Researcher: The target is the bacterial ATP-dependent Clp protease adapter protein ClpS: MNEYHNSLKSKESVKDERQQKLQPPSMYQVILNNDDYTPMEFVVDVLRKFFSYDIERATQLMLDVHYQGKAVCGVYTAEVAETKAAQVNMYAKEYGHPLLCTLEKV

The starting antibody Fv, numbered sequentially along each chain, is: VH: DVQLKQSGPGLVQPSQSLSITCTVSGFSLTDYIIHWVRQSPGKGLEWLGVISKDGTTRYNAAFISRLTISKDNSKSQVFFKMNSLQANDTGIYYCGRNQRGRIIAYWGQGTSVTVSS VL: DIQMTQTTSSLSASLGDRVTISCRASQDVVGFLNWYQQKPDGTVKLLIYYADDLQSGVPSRFSGSGSGTDYSLTISNLEQEDIATYFCQQDWSETLTFGGGTKLEIK

Structure prediction before any mutation:
């Protein structure tokens, strides 16, 4: 915490704003879960499309999902993580796959 | 021990339906998925479809109009029904359990099906 | 659909031989290729999964290799029990597809 506040800059709310801004946001892991049903090609497509992985990294992460039962696709703030999971689940549903993307707080 | 036992062979007349029951033991149908594959003289091995742990099905597009796969988890049975059989549907029909992903690790003994003309 | 081609439909070899069976995919299957053995009585058994991983209980004389579109199954030191038809199968795309099979006979 700064020992001195710039009094020209603010009122007491500057410290409160700085406290709120300096508190780390809650972070969430976006997790892809294995189901043994969804085609491997589709999982790789999801990872490239929604998480911006190149083909090599997407394939490795898909193998991690396959062998470990799940894998973390990324870590984001709550709103971003929720959007990512929703996008993946909607996309999977659109193509008739049971692929499930879930969230876990860090 | 993992086992998949299929109902016996069938002689089927053209345009009739084929029904096969795959009875499983050594595992639960809530934990594994079941594939159906056939082998015919003209086309070799063909994947027909799959039923997932929760009962969702997917069919090979070539068969989707006449194929139904269902199951009864409590009886450890998977049911295969294919309608409107023709002579080129003659072959051996297999059920198979996955191991990991869509690796068909354990196969039933096969059901020989002859469609007489 | 991805076409899987086993150009050799029938192969004869002697006991103790090293035999290689080839499989070609119409597109890259990213190493997601499995090998099955079908005995004369119709019994089907998984041998190799994901190109080169040996299934539990399968003798070490079986091995797999390949990448991209080209894959191989190798049987070293051929034994009488290896009389069978061998099929490749891709596990990459939505529709699972199989090669036409290679029937192996002992001279």
């Amino acid at each position: 915490m700064n020992e001195y506040h710039n009094s020209l800059k603010s009122k007491e709310s500057v410290k409160d704003e700085r406290q709120q801004k300096l508190q780390p946001p809650s972070m969430y892991q976006v997790i892809l879960n294995n189901d043994d049903y969804t085609p491997m090609e589709f999982v790789v497509d999801v990872l490239r499309k929604f998480f911006s992985y190149d083909i090599e990294r997407a394939t490795q992460l898909m193998l991690d999902v396959h062998y470990q039962g799940k894998a973390v696709c990324g870590v984001y703030t709550a709103e971003v993580a929720e959007t990512k999971a929703a996008q993946v689940n909607m996309y999977a549903k659109e193509y008739g796959h049971p692929l499930l993307c879930t969230l876990e707080k860090v | 021990d993992v086992q998949l036992k299929q109902s016996g062979p069938g002689l089927v007349q053209p345009s009739q339906s084929l029904s096969i029951t795959c009875t499983v033991s050594g595992f639960s149908l809530t934990d594994y998925i079941i594939h159906w594959v056939r082998q015919s003289p003209g086309k070799g091995l063909e994947w027909l479809g799959v039923i997932s742990k929760d009962g969702t099905t997917r069919y090979n597009a070539a068969f989707i109009s006449r194929l139904t796969i269902s199951k009864d988890n409590s009886k450890s049975q998977v049911f295969f029904k294919m309608n409107s059989l023709q002579a080129n549907d003659t072959g051996i029909y297999y059920c198979g359990r996955n191991q990991r992903g869509r690796i068909i690790a354990y196969w039933g003994q096969g059901t020989s099906v002859t469609v007489s003309s | 659909d991805i076409q899987m081609t086993q150009t050799t439909s029938s192969l004869s070899a002697s006991l103790g031989d090293r035999v290689t069976i080839s499989c070609r995919a119409s597109q890259d299957v990213v190493g997601f290729l499995n090998w099955y053995q079908q005995k004369p009585d119709g019994t089907v058994k998984l041998l190799i999964y994901y190109a080169d991983d040996l299934q539990s209980g399968v003798p070490s004389r079986f091995s797999g290799s390949g990448s991209g579109t080209d894959y191989s199954l190798t049987i070293s030191n051929l034994e009488q029990e290896d009389i069978a038809t061998y099929f490749c199968q891709q596990d990459w795309s939505e529709t699972l597809t199989f090669g036409g099979g290679t029937k192996l006979e002992i001279k």

Modeller: All structures and effects on binding here are computed predictions, not measurements.

Researcher: Does VL Val30Gly enhance binding to the target?

Modeller: No, it sharply reduces predicted binding, and the complex has no reliable arrangement. The valine only grazes the target's Thr59, so contacts explain little. Glycine may leave CDR-L1 too flexible.

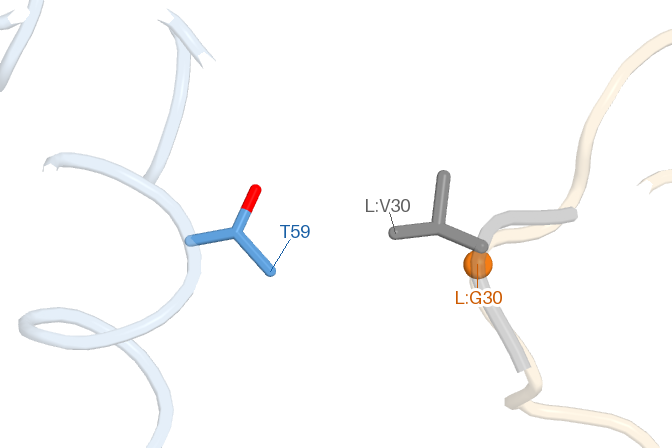
VL Val30Gly near target Thr59, with the old side chain gray, the new one orange and target residues blue. In every panel, a dashed line is a polar contact in that particular model; the text goes by what most predictions agree on, which may be fewer bonds.

Researcher: Would the binder do better or worse after VH Arg58Asn?

Modeller: Worse, by prediction. This CDR-H2 arginine lies against target Tyr37 and hydrogen-bonds with Tyr37, His97 and the Gly96 backbone. Asparagine keeps only the Tyr37 packing, probably being too short to span both target loops.

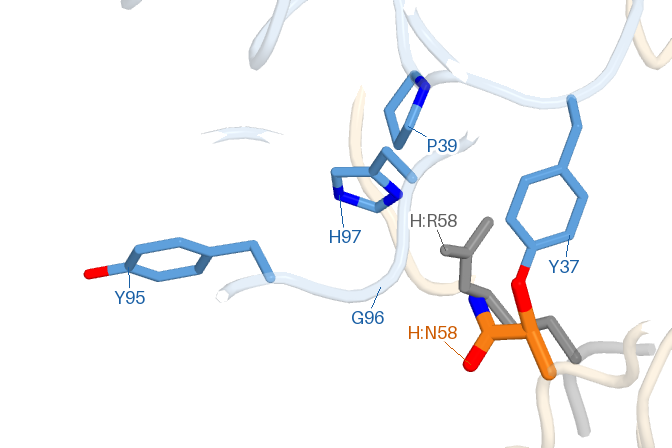
VH Arg58Asn with target Tyr37, Gly96 and His97.

Researcher: Suppose we introduce VH Arg100Phe and VH Gly101Asp together. What happens?

Modeller: Predicted binding decreases greatly, leaving the binder's placement uncertain. In the incumbent's CDR-H3, Arg100 rests on target His66 and Tyr67, while the Gly101 backbone hydrogen-bonds to target Asp36. A new carboxylate might repel Asp36, but either mutation could be responsible.

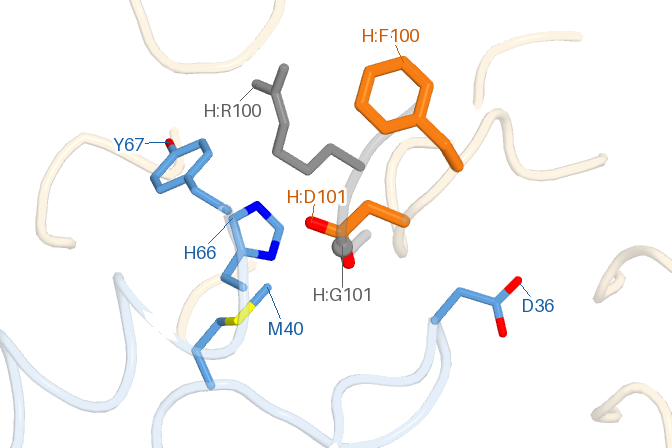
VH Arg100Phe and Gly101Asp with target Asp36, His66 and Tyr67.

Researcher: Is binding better after VH Ser52Gln, or not?

Modeller: Better, yes, as modelled, so this candidate becomes the incumbent. Both side chains pack from CDR-H2 against target Tyr37, but the neighbours rearrange. VH Arg102 now touches that tyrosine and VL Glu94 hydrogen-bonds to it. VH Thr57 and Arg58 lose backbone hydrogen bonds to it, and Arg58 releases target His97. The longer glutamine may seat the tyrosine more favorably.

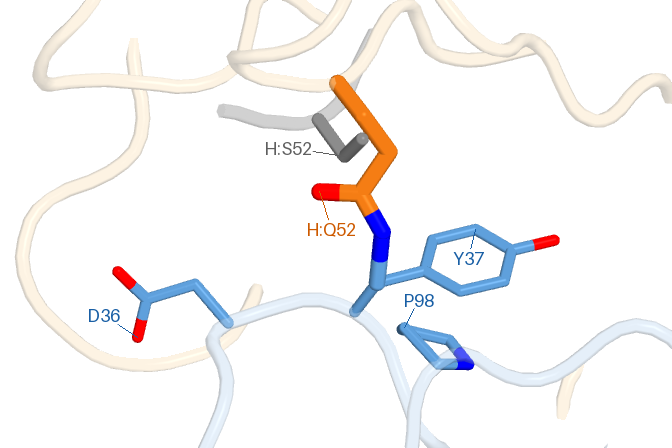
VH Ser52Gln with target Asp36, Tyr37 and Pro98.

Researcher: Does VL Gln55Arg enhance binding?

Modeller: No, predicted binding is essentially unaltered. Neither residue at this CDR-L2 position holds a contact with ClpS, so the added charge has no evident partner.

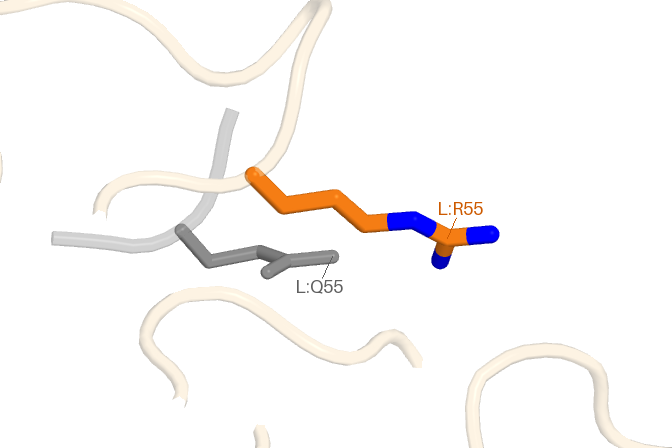
VL Gln55Arg, with no target residue close enough to draw.

Researcher: Would binding be better or worse after VH Val50Ile?

Modeller: Neither, it is expected to be similar. Isoleucine, also branched and hydrophobic, meets target Tyr37 from CDR-H2 as valine does. VL Glu94 loses its hydrogen bond to Tyr37 at no clear cost. Valine stays.

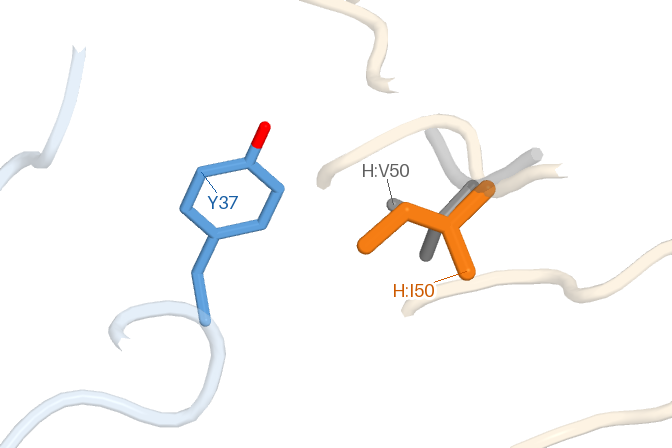
VH Val50Ile against target Tyr37.

Researcher: Suppose VH Arg100Leu comes next. What happens to binding?

Modeller: Computed binding decreases. Both residues rest on target His66, so the contacts don't explain it. Arginine's charge or reach may matter at this CDR-H3 position, which would also fit the earlier candidate containing phenylalanine.

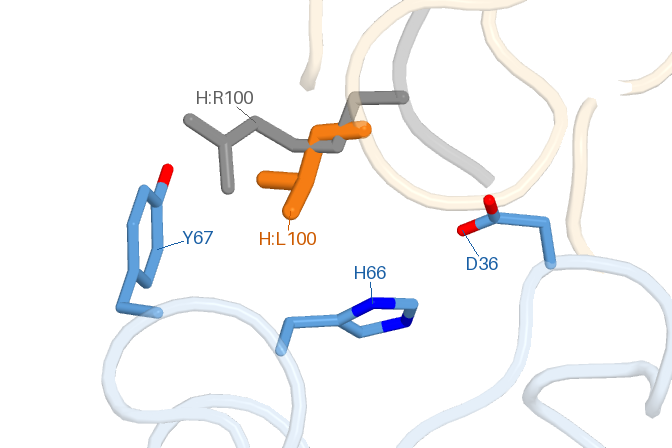
VH Arg100Leu with target Asp36, His66 and Tyr67.

Researcher: Is binding better after VL Tyr50Arg with VL Trp92Phe, or not?

Modeller: Better in the prediction, and both carry forward. In CDR-L2, arginine preserves tyrosine's hydrogen bond to target His66 and its packing against His66 and Tyr67. In CDR-L3, the smaller phenylalanine gives up target Val44 and Met62 but still covers Met40 and Glu41, and its backbone now hydrogen-bonds with the Met40 backbone as well as that of Glu41.

Nearby, VL Gln27 gains a hydrogen bond to target Glu41, and VL Val30 settles onto Met62 and Leu63. VH Arg100 leaves His66, and VL Glu94 loses its bond to Tyr37. The smaller ring may let CDR-L1 approach the helices, though neither mutation can be credited alone.

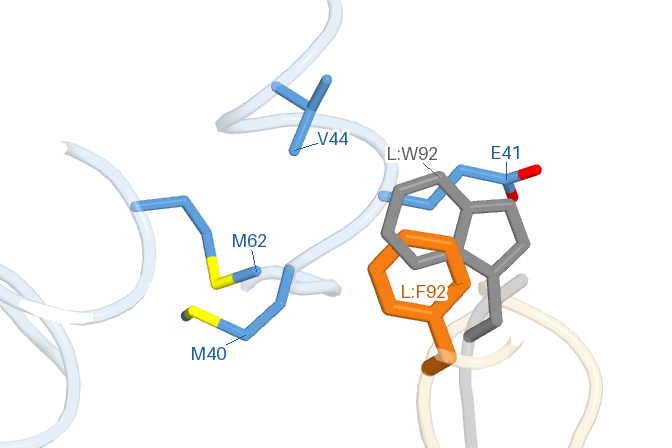
VL Trp92Phe with target Met40, Glu41, Val44 and Met62.

Researcher: Does VL Glu94Asn enhance binding?

Modeller: No, modelled binding is much the same. Either side chain lies against target Pro39 from CDR-L3, a contact that apparently needs no negative charge. The incumbent stands.

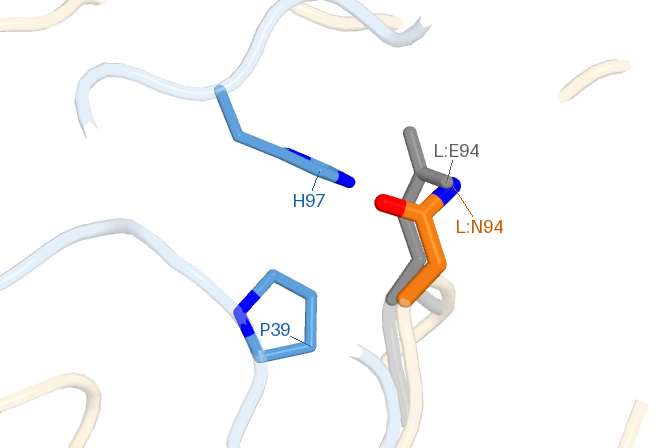
VL Glu94Asn with target Pro39 and His97.

Researcher: Would the binder fare better or worse with VH Gly101Pro?

Modeller: Neither, it should be similar by prediction, so glycine stays. Proline lacks an amide hydrogen and replaces glycine's backbone hydrogen bond to target Asp36 with packing. VL Phe92 gains target Val44, while VH Arg102 comes off Tyr37 and VL Arg50 loses its hydrogen bond to His66. These shifts may roughly cancel.

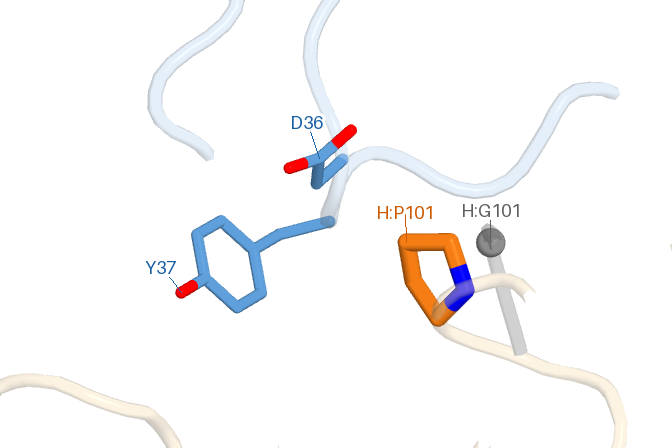
VH Gly101Pro with target Asp36 and Tyr37, the old binder overlaid on the new pose.

Researcher: Say we introduce VL Ser93Ala. What happens?

Modeller: Predicted binding stays put. Both small residues merely brush target Pro39 and Glu41 from CDR-L3, so the hydroxyl seems to contribute little.

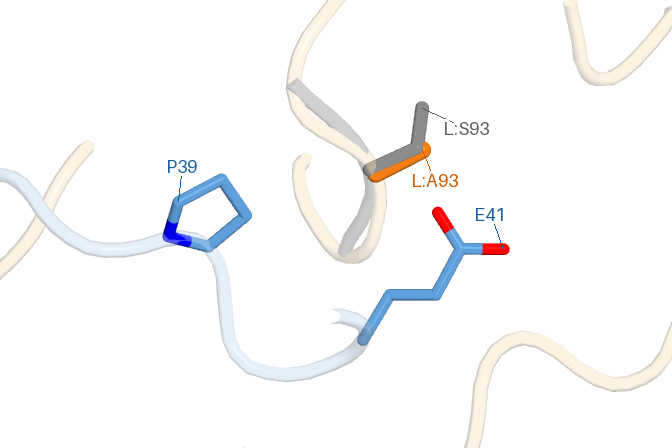
VL Ser93Ala near target Pro39 and Glu41.

Researcher: Is binding better after VH Asp54Phe, or not?

Modeller: Not better; it is computed to be about unchanged. Although this position is in CDR-H2, neither residue makes lasting contact with ClpS, leaving the ring no target surface to bury against.

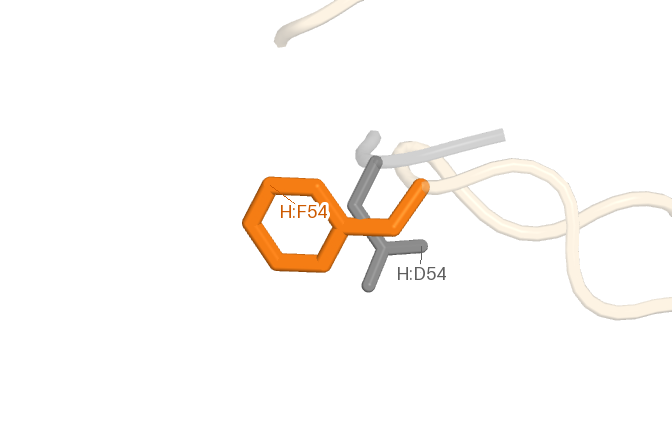
VH Asp54Phe, with no target residue within drawing range.

Researcher: Does VH Arg102Trp enhance binding?

Modeller: No, predicted binding falls steeply, and no dependable binding mode emerges. Arginine extends from CDR-H3 along target Tyr37 and Pro39. A broad, rigid indole probably cannot fit where that slender, flexible chain does, and it also removes the charge.

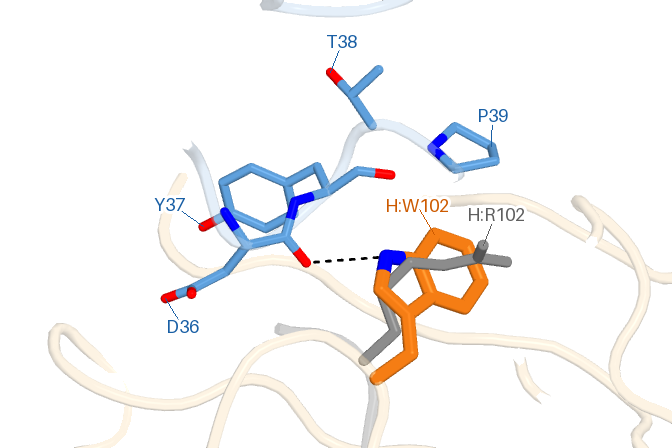
VH Arg102Trp with target Asp36, Tyr37, Thr38 and Pro39.

Researcher: Would binding be better or worse after VL Gly31Ile?

Modeller: Better, as predicted, making this the new incumbent. Glycine has no persistent contact with ClpS, whereas isoleucine reaches from CDR-L1 to target Leu63 and Tyr67. They lie a helical turn apart, and covering their hydrophobic surface plausibly explains the gain.

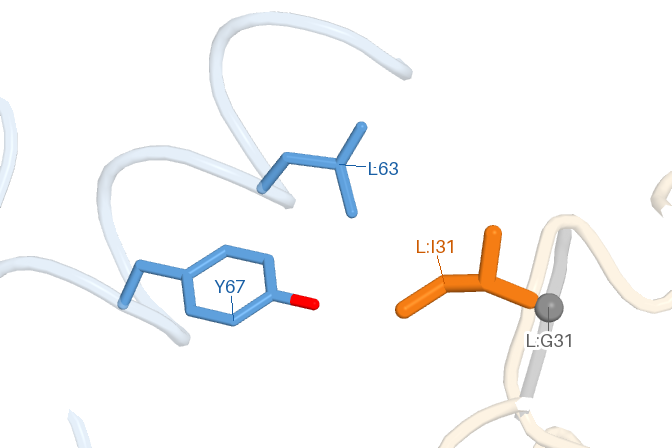
VL Gly31Ile against target Leu63 and Tyr67.

Researcher: Suppose we combine VH Gly101Thr and VL Val30Ala. What happens to binding?

Modeller: Modelled binding decreases. Threonine touches target His66 and loses glycine's backbone bond to Asp36. Valine fits against target Thr59, Met62 and Leu63, which alanine only skims. VH Ile33 also leaves Asp36, and VH Arg58 loses its bond to the Gly96 backbone. Shrinking VL Val30 looks costly given the glycine candidate, but the two effects cannot be separated.

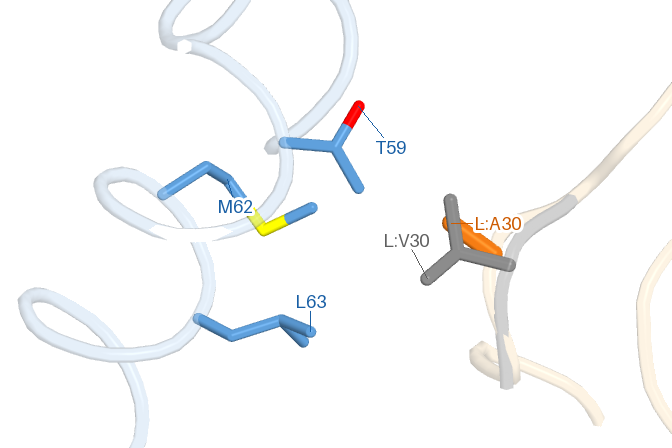
VL Val30Ala with target Thr59, Met62 and Leu63.

Researcher: Which design is best overall?

Modeller: The one carrying VH Ser52Gln and VL Gly31Ile, Tyr50Arg and Trp92Phe. It has a confidently modelled interface and is predicted to bind far better than the start: VH: DVQLKQSGPGLVQPSQSLSITCTVSGFSLTDYIIHWVRQSPGKGLEWLGVIQKDGTTRYNAAFISRLTISKDNSKSQVFFKMNSLQANDTGIYYCGRNQRGRIIAYWGQGTSVTVSS VL: DIQMTQTTSSLSASLGDRVTISCRASQDVVIFLNWYQQKPDGTVKLLIYRADDLQSGVPSRFSGSGSGTDYSLTISNLEQEDIATYFCQQDFSETLTFGGGTKLEIK

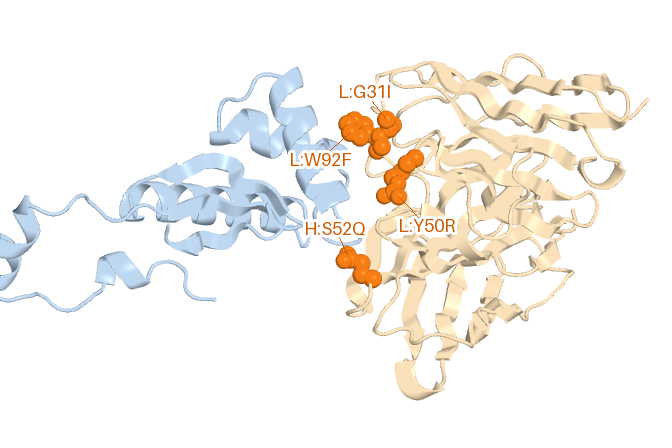
The final complex, with ClpS pale blue, the binder pale orange and the mutated side chains as orange spheres.

Researcher: What does this target want from a binder?

Modeller: At the ClpS loop holding Asp36 and Tyr37, the predictions favor close packing with long polar side chains. VH Ile33, Val50, Gln52, Arg58 and Arg102 surround Tyr37, with Arg58 also reaching the target's Tyr95 and Gly96 backbone. VH Lys53 forms a salt bridge with Asp36, and VH Gly101 hydrogen-bonds to it, though proline is tolerated there.

On the helices, they favor hydrophobic cover from VL Val30, Ile31 and Phe32 across target Met40, Thr59, Met62, Leu63 and Tyr67. VL Phe92 pairs its backbone with target Met40 and Glu41, VL Gln27 hydrogen-bonds to Glu41, and VL Arg50 to His66. Arg50 and Phe92 are supported only as a pair.

They disfavor shrinking VL Val30, shortening VH Arg58, and putting large hydrophobic residues in place of VH Arg100 or Arg102. Added charge or bulk that never reaches ClpS brings no predicted gain.